# Substitutions in a minibinder against the plant 18 kDa Sin3-associated polypeptide

The target is the 18 kDa Sin3-associated polypeptide from Viridiplantae.

Target sequence: MAEGQRRPGRQMPPPGRGPPPPPPAKPAAPRLEPVDREKTCPLLLRVFTKVGGHHSDEDFAVRGKEPKDEVQIYTWMDATLRELTDLVKEVAPEARRRDAILSFAFVYPDKRGRFVVREVGRTFSYPNGRRPDSGSKALGDLSFQIGDYLDVAILTQ

Starting binder: QRRRRRLSERAAEFIEAMIRWLRRGGPSEEIWRQIEEQIRKNFPPEEQEEIIKLLREFFRRLRR

Computed backbone of the complex, before any changes:
Amino acid sequence: MAEGQRRPGRQMPPPGRGPPPPPPAKPAAPRLEPVDREKTCPLLLRVFTKVGGHHSDEDFAVRGKEPKDEVQIYTWMDATLRELTDLVKEVAPEARRRDAILSFAFVYPDKRGRFVVREVGRTFSYPNGRRPDSGSKALGDLSFQIGDYLDVAILTQ
Amino acid sequence: QRRRRRLSERAAEFIEAMIRWLRRGGPSEEIWRQIEEQIRKNFPPEEQEEIIKLLREFFRRLRR
């Protein structure tokens, strides 16, 4: 648990007769505990990249026929989208453009067993600190599950 | 030649990565469960048994 949490610990009293005031800072959302990377087996993350947009659900519809230009990354559940952005930039030159935006999607079977591509966050390739992005979100914060693929759309907007 | 079971490059890379990691501390039963879950989730059924066999055989030989 990082001490950098900013959520107030104090609860507000019930609202009075008038309209309720805006709620106080709500309890912090559940956070992924940091992983002890020395004691935890890394997970395989299959990463697919595409310039201009995500791969379609159909590109993943048949097991064993996924897009061929995958990259295997070994990481942990506490890896953030910022960390993954840096890894993608090592293997995809288009992601190193100054105006690049990386859209991250998880690829997994839905309840009917069909693979779907679901966007979970975006990062700027070159964050400047004034534009928020999803870079601080960890795989575990985004509900990643072992066996999910990562599809990364490399956008220039 | 042709009848020999052959692993994909992806499976071979996974095996090498797991061996490298396993040499650092050797597996507990919990660690083996995590590795087997990854194999089931990330590889087609025709490769899963072979990957498991190779990893368990490697580790058995190290323990001797």

All structures and binding outcomes here came from computational prediction, and none was measured.

## The second helix and the Leu44 patch

With p.Lys41Glu in place, the binder was predicted to match the incumbent, which was still the starting design. Both side chains at this second-helix position lay against target Ile146 and Gly147. Since reversing the charge mattered so little, the contact probably relied on the aliphatic stem they share. Lys41 stayed.

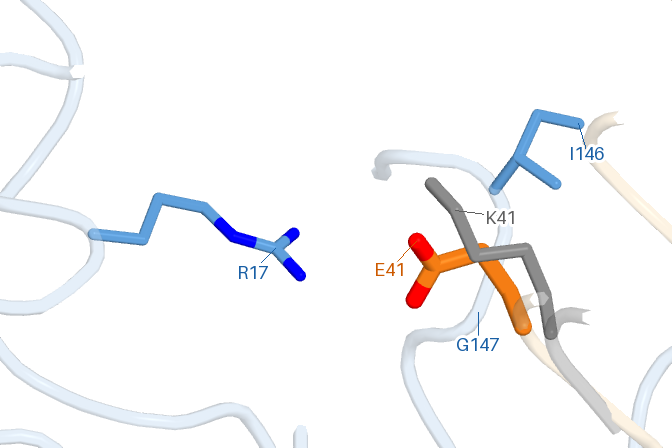
The p.Lys41Glu substitution near target Arg17, Ile146 and Gly147, with the old side chain gray, the new one orange and target residues blue. These views use one predicted model apiece and draw its polar contacts as dashes; the text follows the consensus of the predictions, so the two can differ.

The binder with p.Phe14Leu was a far weaker predicted hit than the incumbent. Phe14, on the first helix, had rested on target Leu44 and Tyr74, whereas the variant could not be placed reliably. Leucine is hydrophobic too, but it may have lacked the reach and flat face to cover both residues.

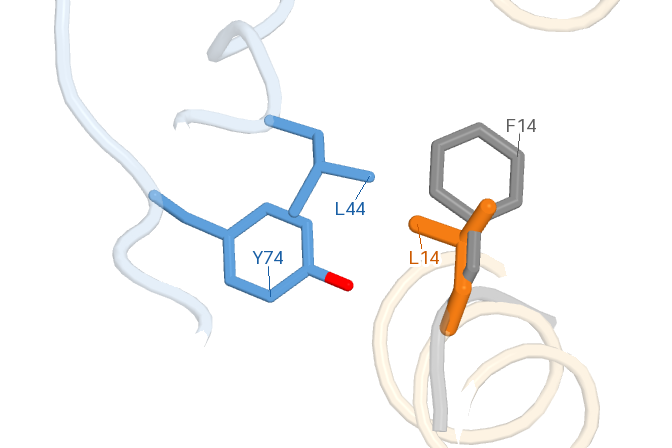
The p.Phe14Leu variant laid onto the earlier pose, with target Leu44 and Tyr74.

Once p.Asn42Leu was introduced, the predicted interaction weakened. Asn42, on the second helix, had touched target Leu44, so a greasier side chain might have seemed a natural fit. However, the variant had no dependable pose, which left no contacts to explain the loss.

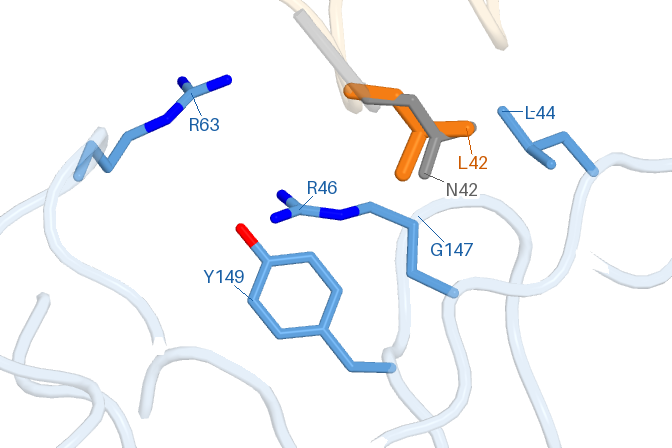
The p.Asn42Leu substitution with target Leu44, Arg46, Arg63, Gly147 and Tyr149.

Under p.Phe43Ser, predicted binding was far worse. Phe43, in the loop after the second helix, had also leaned on target Leu44, and the serine variant's placement was uncertain. A small hydroxyl side chain presumably could not replace the ring's nonpolar surface. The starting design remained the incumbent.

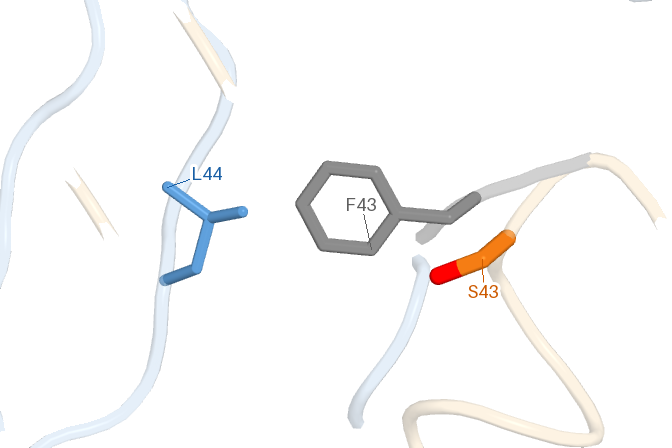
The p.Phe43Ser variant laid onto the earlier pose, with target Leu44.

## The first helix along the target's strands and loop

With p.Ala17Val in place, predicted binding rose, and this variant became the incumbent. Both residues sat against target Tyr74, but valine's extra methyl groups plausibly covered the ring better. Nearby, binder Glu13 traded its hydrogen bond to target Gln72 for contact with Tyr74, the backbone of Phe14 gained a hydrogen bond to Tyr74, and Trp21 reached target Lys39.

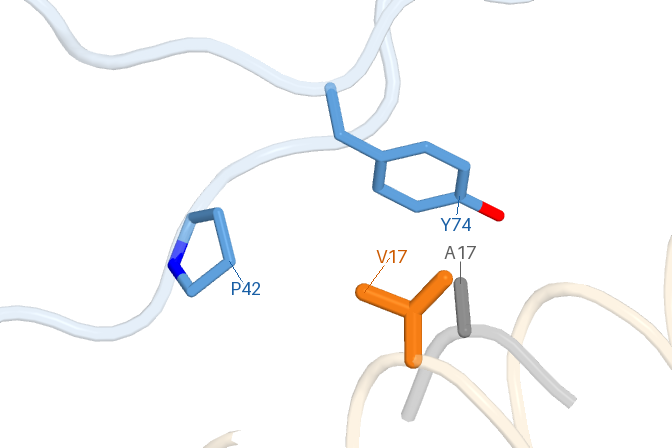
The p.Ala17Val substitution with target Pro42 and Tyr74.

For the p.Arg24Lys variant, the interface was predicted to bind about the same. Arg24, late in the first helix, had lain against target Glu38, while lysine found no lasting partner. Binder Glu37 also lost touch with target Ile146. Neither contact seemed to contribute much, and Arg24 was retained.

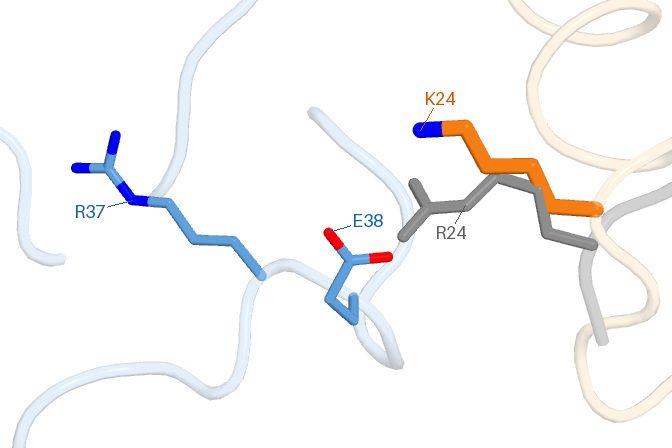
The p.Arg24Lys substitution with target Arg37 and Glu38.

With p.Phe14Leu in place, now alongside Val17, the binder was predicted to underperform the incumbent by a wide margin. Phe14 had provided packing on target Leu44 and Tyr74 plus the backbone hydrogen bond, and leucine again left no trustworthy pose. Valine one turn away evidently could not compensate for the missing ring.

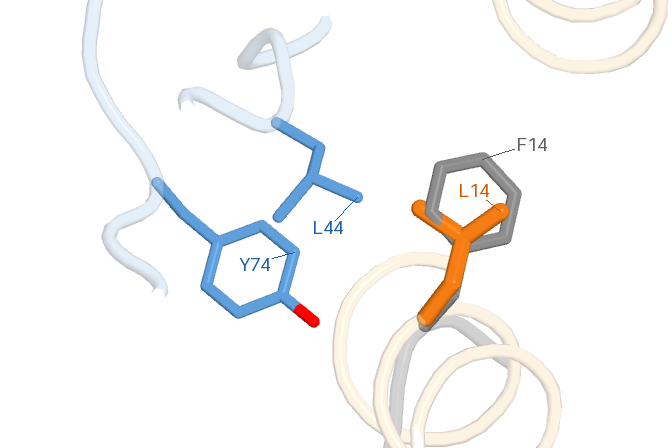
The p.Phe14Leu substitution with target Leu44 and Tyr74.

The p.Arg10Trp binder was a weaker predicted hit than the incumbent and was dropped. Arg10, on the first helix, had contacted target Leu44, Arg46 and Gln72, putting its positive charge close to that of Arg46. Tryptophan removed that charge and kept Arg46 and Gln72, but it touched Glu70 instead of Leu44. The rigid indole may have been unable to follow the surface toward Leu44.

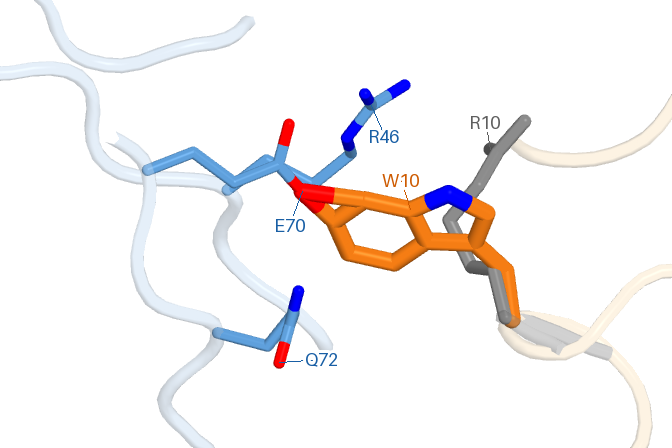
The p.Arg10Trp substitution, with the old binder laid onto the new pose, beside target Arg46, Glu70 and Gln72.

Once p.Trp21Phe was introduced, the modelled interaction strengthened, making this the new incumbent. Both rings at this first-helix position lay along the target loop of Lys39, Thr40, Cys41 and Pro42. The smaller ring may have nestled there more easily, although the unchanged partners did not reveal a cause.

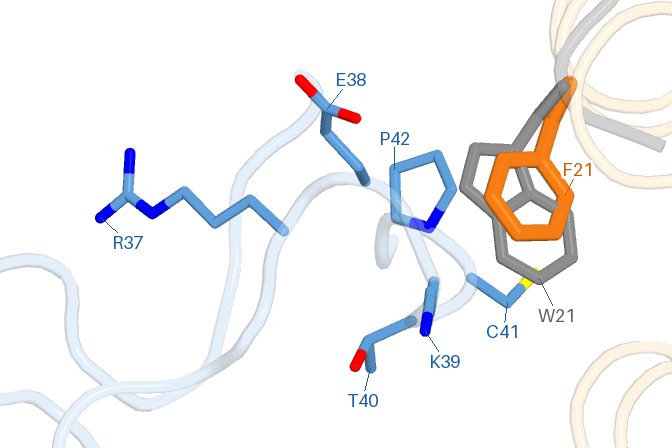
The p.Trp21Phe substitution beside the target loop from Arg37 to Pro42.

Under p.Met18Gln, predicted binding was essentially unaffected, so Met18 stayed. In the middle of the first helix, methionine had packed against target Cys41, Pro42 and Tyr74, whereas glutamine hydrogen-bonded to the Pro42 backbone. Binder Val17 gained contact with target Pro42 and Phe21 with target Glu38, while binder Gln34 left target Cys41. These gains and losses apparently balanced.

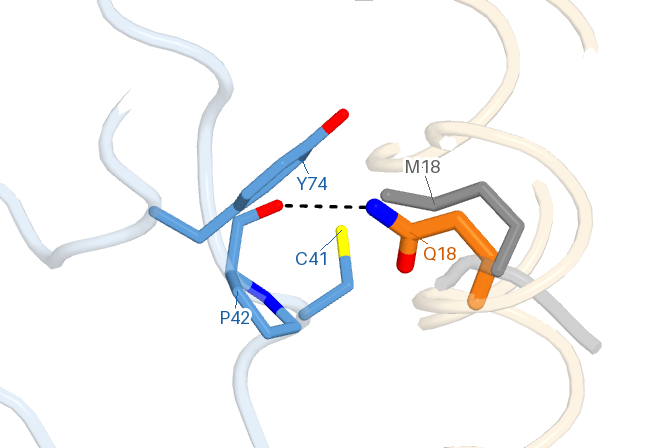
The p.Met18Gln substitution with target Cys41, Pro42 and Tyr74.

With p.Arg10Met in place, predicted binding rose, and the substitution was carried forward. Methionine kept arginine's contacts with target Leu44, Arg46 and Gln72 without setting a positive charge beside Arg46. Tryptophan had been neutral too, so losing the charge was apparently not enough. The site seemed also to want a slim, flexible chain that could still reach Leu44.

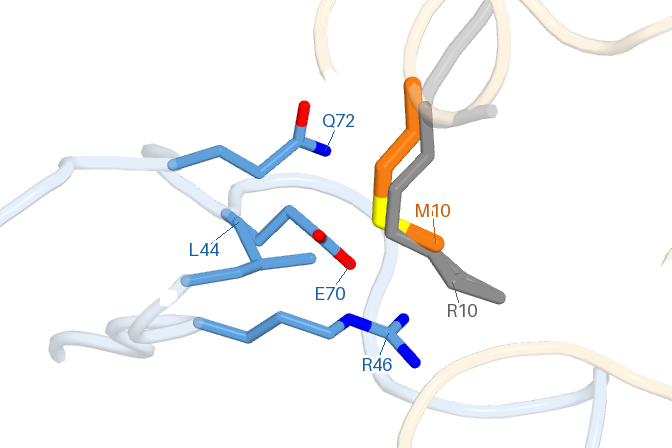
The p.Arg10Met substitution with target Leu44, Arg46, Glu70 and Gln72.

For the p.Met18Gln variant of this Met10 incumbent, the interface was predicted to bind worse. Methionine had rested on target Cys41 and Tyr74, while glutamine only grazed those residues and Pro42. The backbone hydrogen bond was absent this time, so probably nothing repaid the lost packing. Met18 was kept.

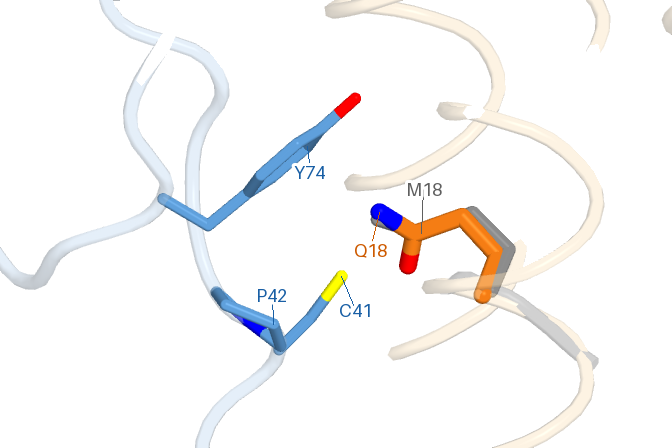
The p.Met18Gln substitution beside target Cys41, Pro42 and Tyr74.

## The turn between the helices

With p.Gly26Pro in place, the binder was predicted to match the incumbent, and Gly26 stayed. Neither residue at this loop position made a persistent target contact. Elsewhere, binder Val17 met target Pro42 and binder Lys41 hydrogen-bonded to the backbone of target Ile146, while Met18 lost target Tyr74. Proline restricts the backbone, but that brought no evident benefit here.

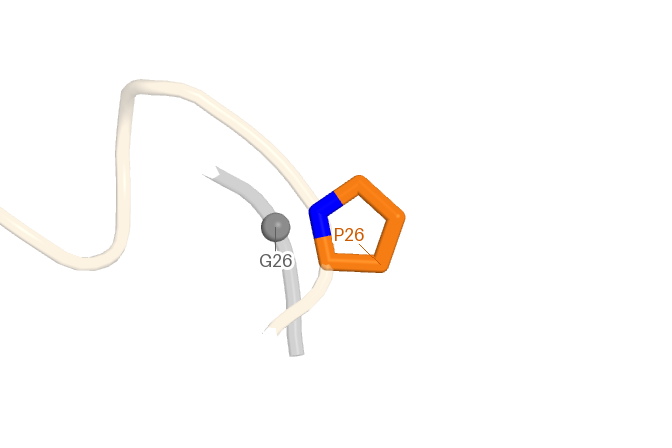
The p.Gly26Pro substitution, with no target residue close enough to be drawn.

The binder with p.Gly25Ala was a stronger predicted hit and took over as the incumbent. Glycine at the end of the first helix had made no stable target contact, and alanine only brushed target Glu38 and Lys39. So light a touch hardly explained the gain. Alanine favors helices more than glycine does, so it may have steadied the segment carrying Phe21.

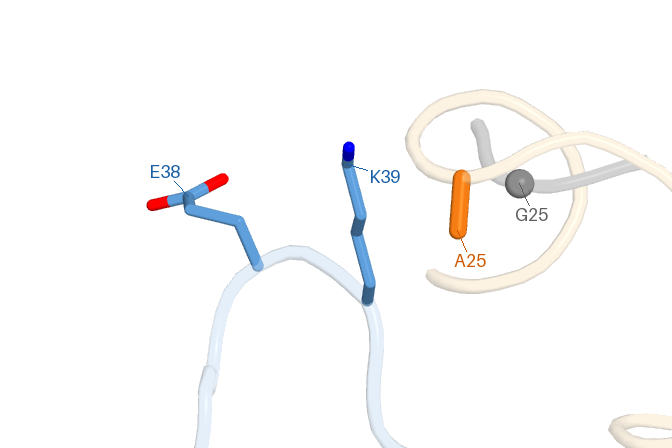
The p.Gly25Ala substitution with target Glu38 and Lys39.

## The first helix around Tyr74

Once p.Met18Gln was introduced alongside Ala25, the predicted interaction persisted at about the same strength. Methionine's packing on target Cys41, Pro42 and Tyr74 again gave way to a hydrogen bond with the Pro42 backbone. Binder Val17 picked up target Pro42, Phe21 reached target Glu38, and Ile35 replaced Gln34 against target Cys41. Across these backgrounds, glutamine broke even only when it made that hydrogen bond, and Met18 remained.

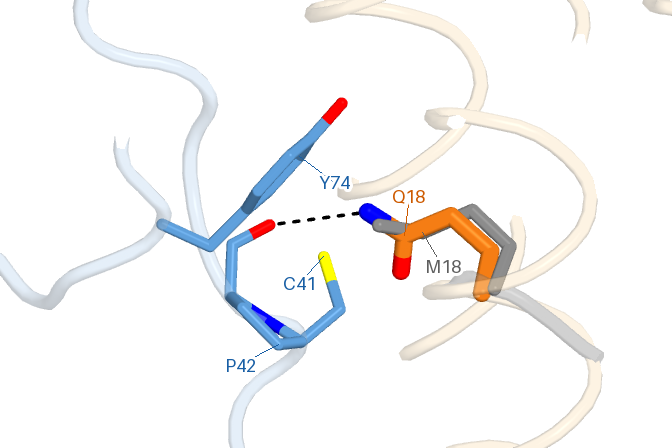
The p.Met18Gln substitution shown with target Cys41, Pro42 and Tyr74.

Under p.Glu13Gly, predicted binding was largely unaffected, and the incumbent stood. Glu13, on the first helix, had only skimmed target Gln72 and Tyr74, and glycine kept a faint contact with Tyr74. The glutamate side chain therefore seemed to be doing little at the interface.

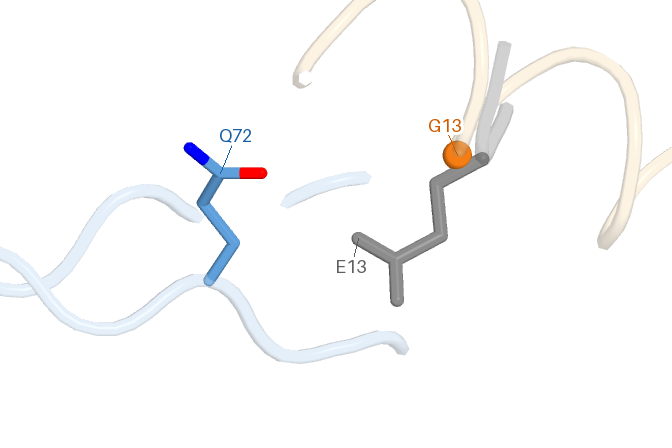
The p.Glu13Gly substitution with target Gln72.

## What this target wants from a binder

The best design carried p.Arg10Met + p.Ala17Val + p.Trp21Phe + p.Gly25Ala. It was predicted to bind far better than the starting design, with a confidently modelled interface.

Final binder: QRRRRRLSEMAAEFIEVMIRFLRRAGPSEEIWRQIEEQIRKNFPPEEQEEIIKLLREFFRRLRR

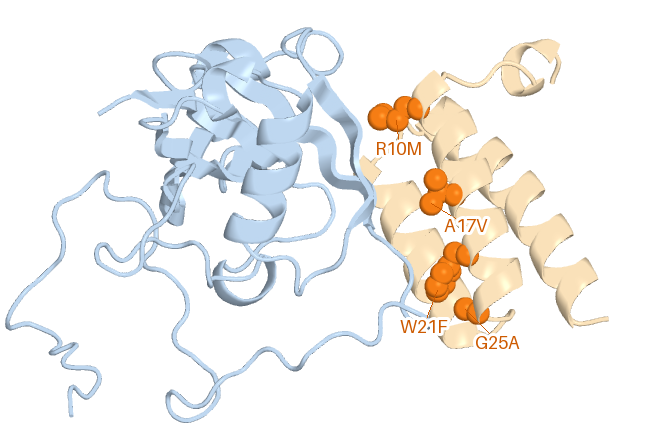
The whole final complex, with the target pale blue, the binder pale orange and the side chains that differ from the start as orange spheres.

The predictions favored a nonpolar stripe along the binder's first helix. Position 10 did best with a flexible, uncharged methionine across target Leu44, Arg46 and Gln72. Phe14 and Val17 covered target Tyr74, Met18 bridged it to target Cys41 and Pro42, and Phe21 lay along the target's Lys39 to Pro42 loop. Alanine was preferred to glycine at the end of this helix.

Beyond the first helix, the models favored keeping binder Asn42 and Phe43 against target Leu44. Binder Gln34 hydrogen-bonded to the backbone of target Cys41, and Gln38 to that of target Pro42 and Leu44, though neither glutamine was varied. Binder positions 13, 24, 26 and 41 each tolerated the replacement tried.

The predictions argued most strongly against giving up the aromatic rings at binder positions 14 and 43. They also disfavored leucine at 42, arginine or tryptophan at 10, and glutamine at 18 when it lacked a hydrogen-bond partner. More bulk was no general remedy: valine beat alanine at 17, but phenylalanine beat tryptophan at 21.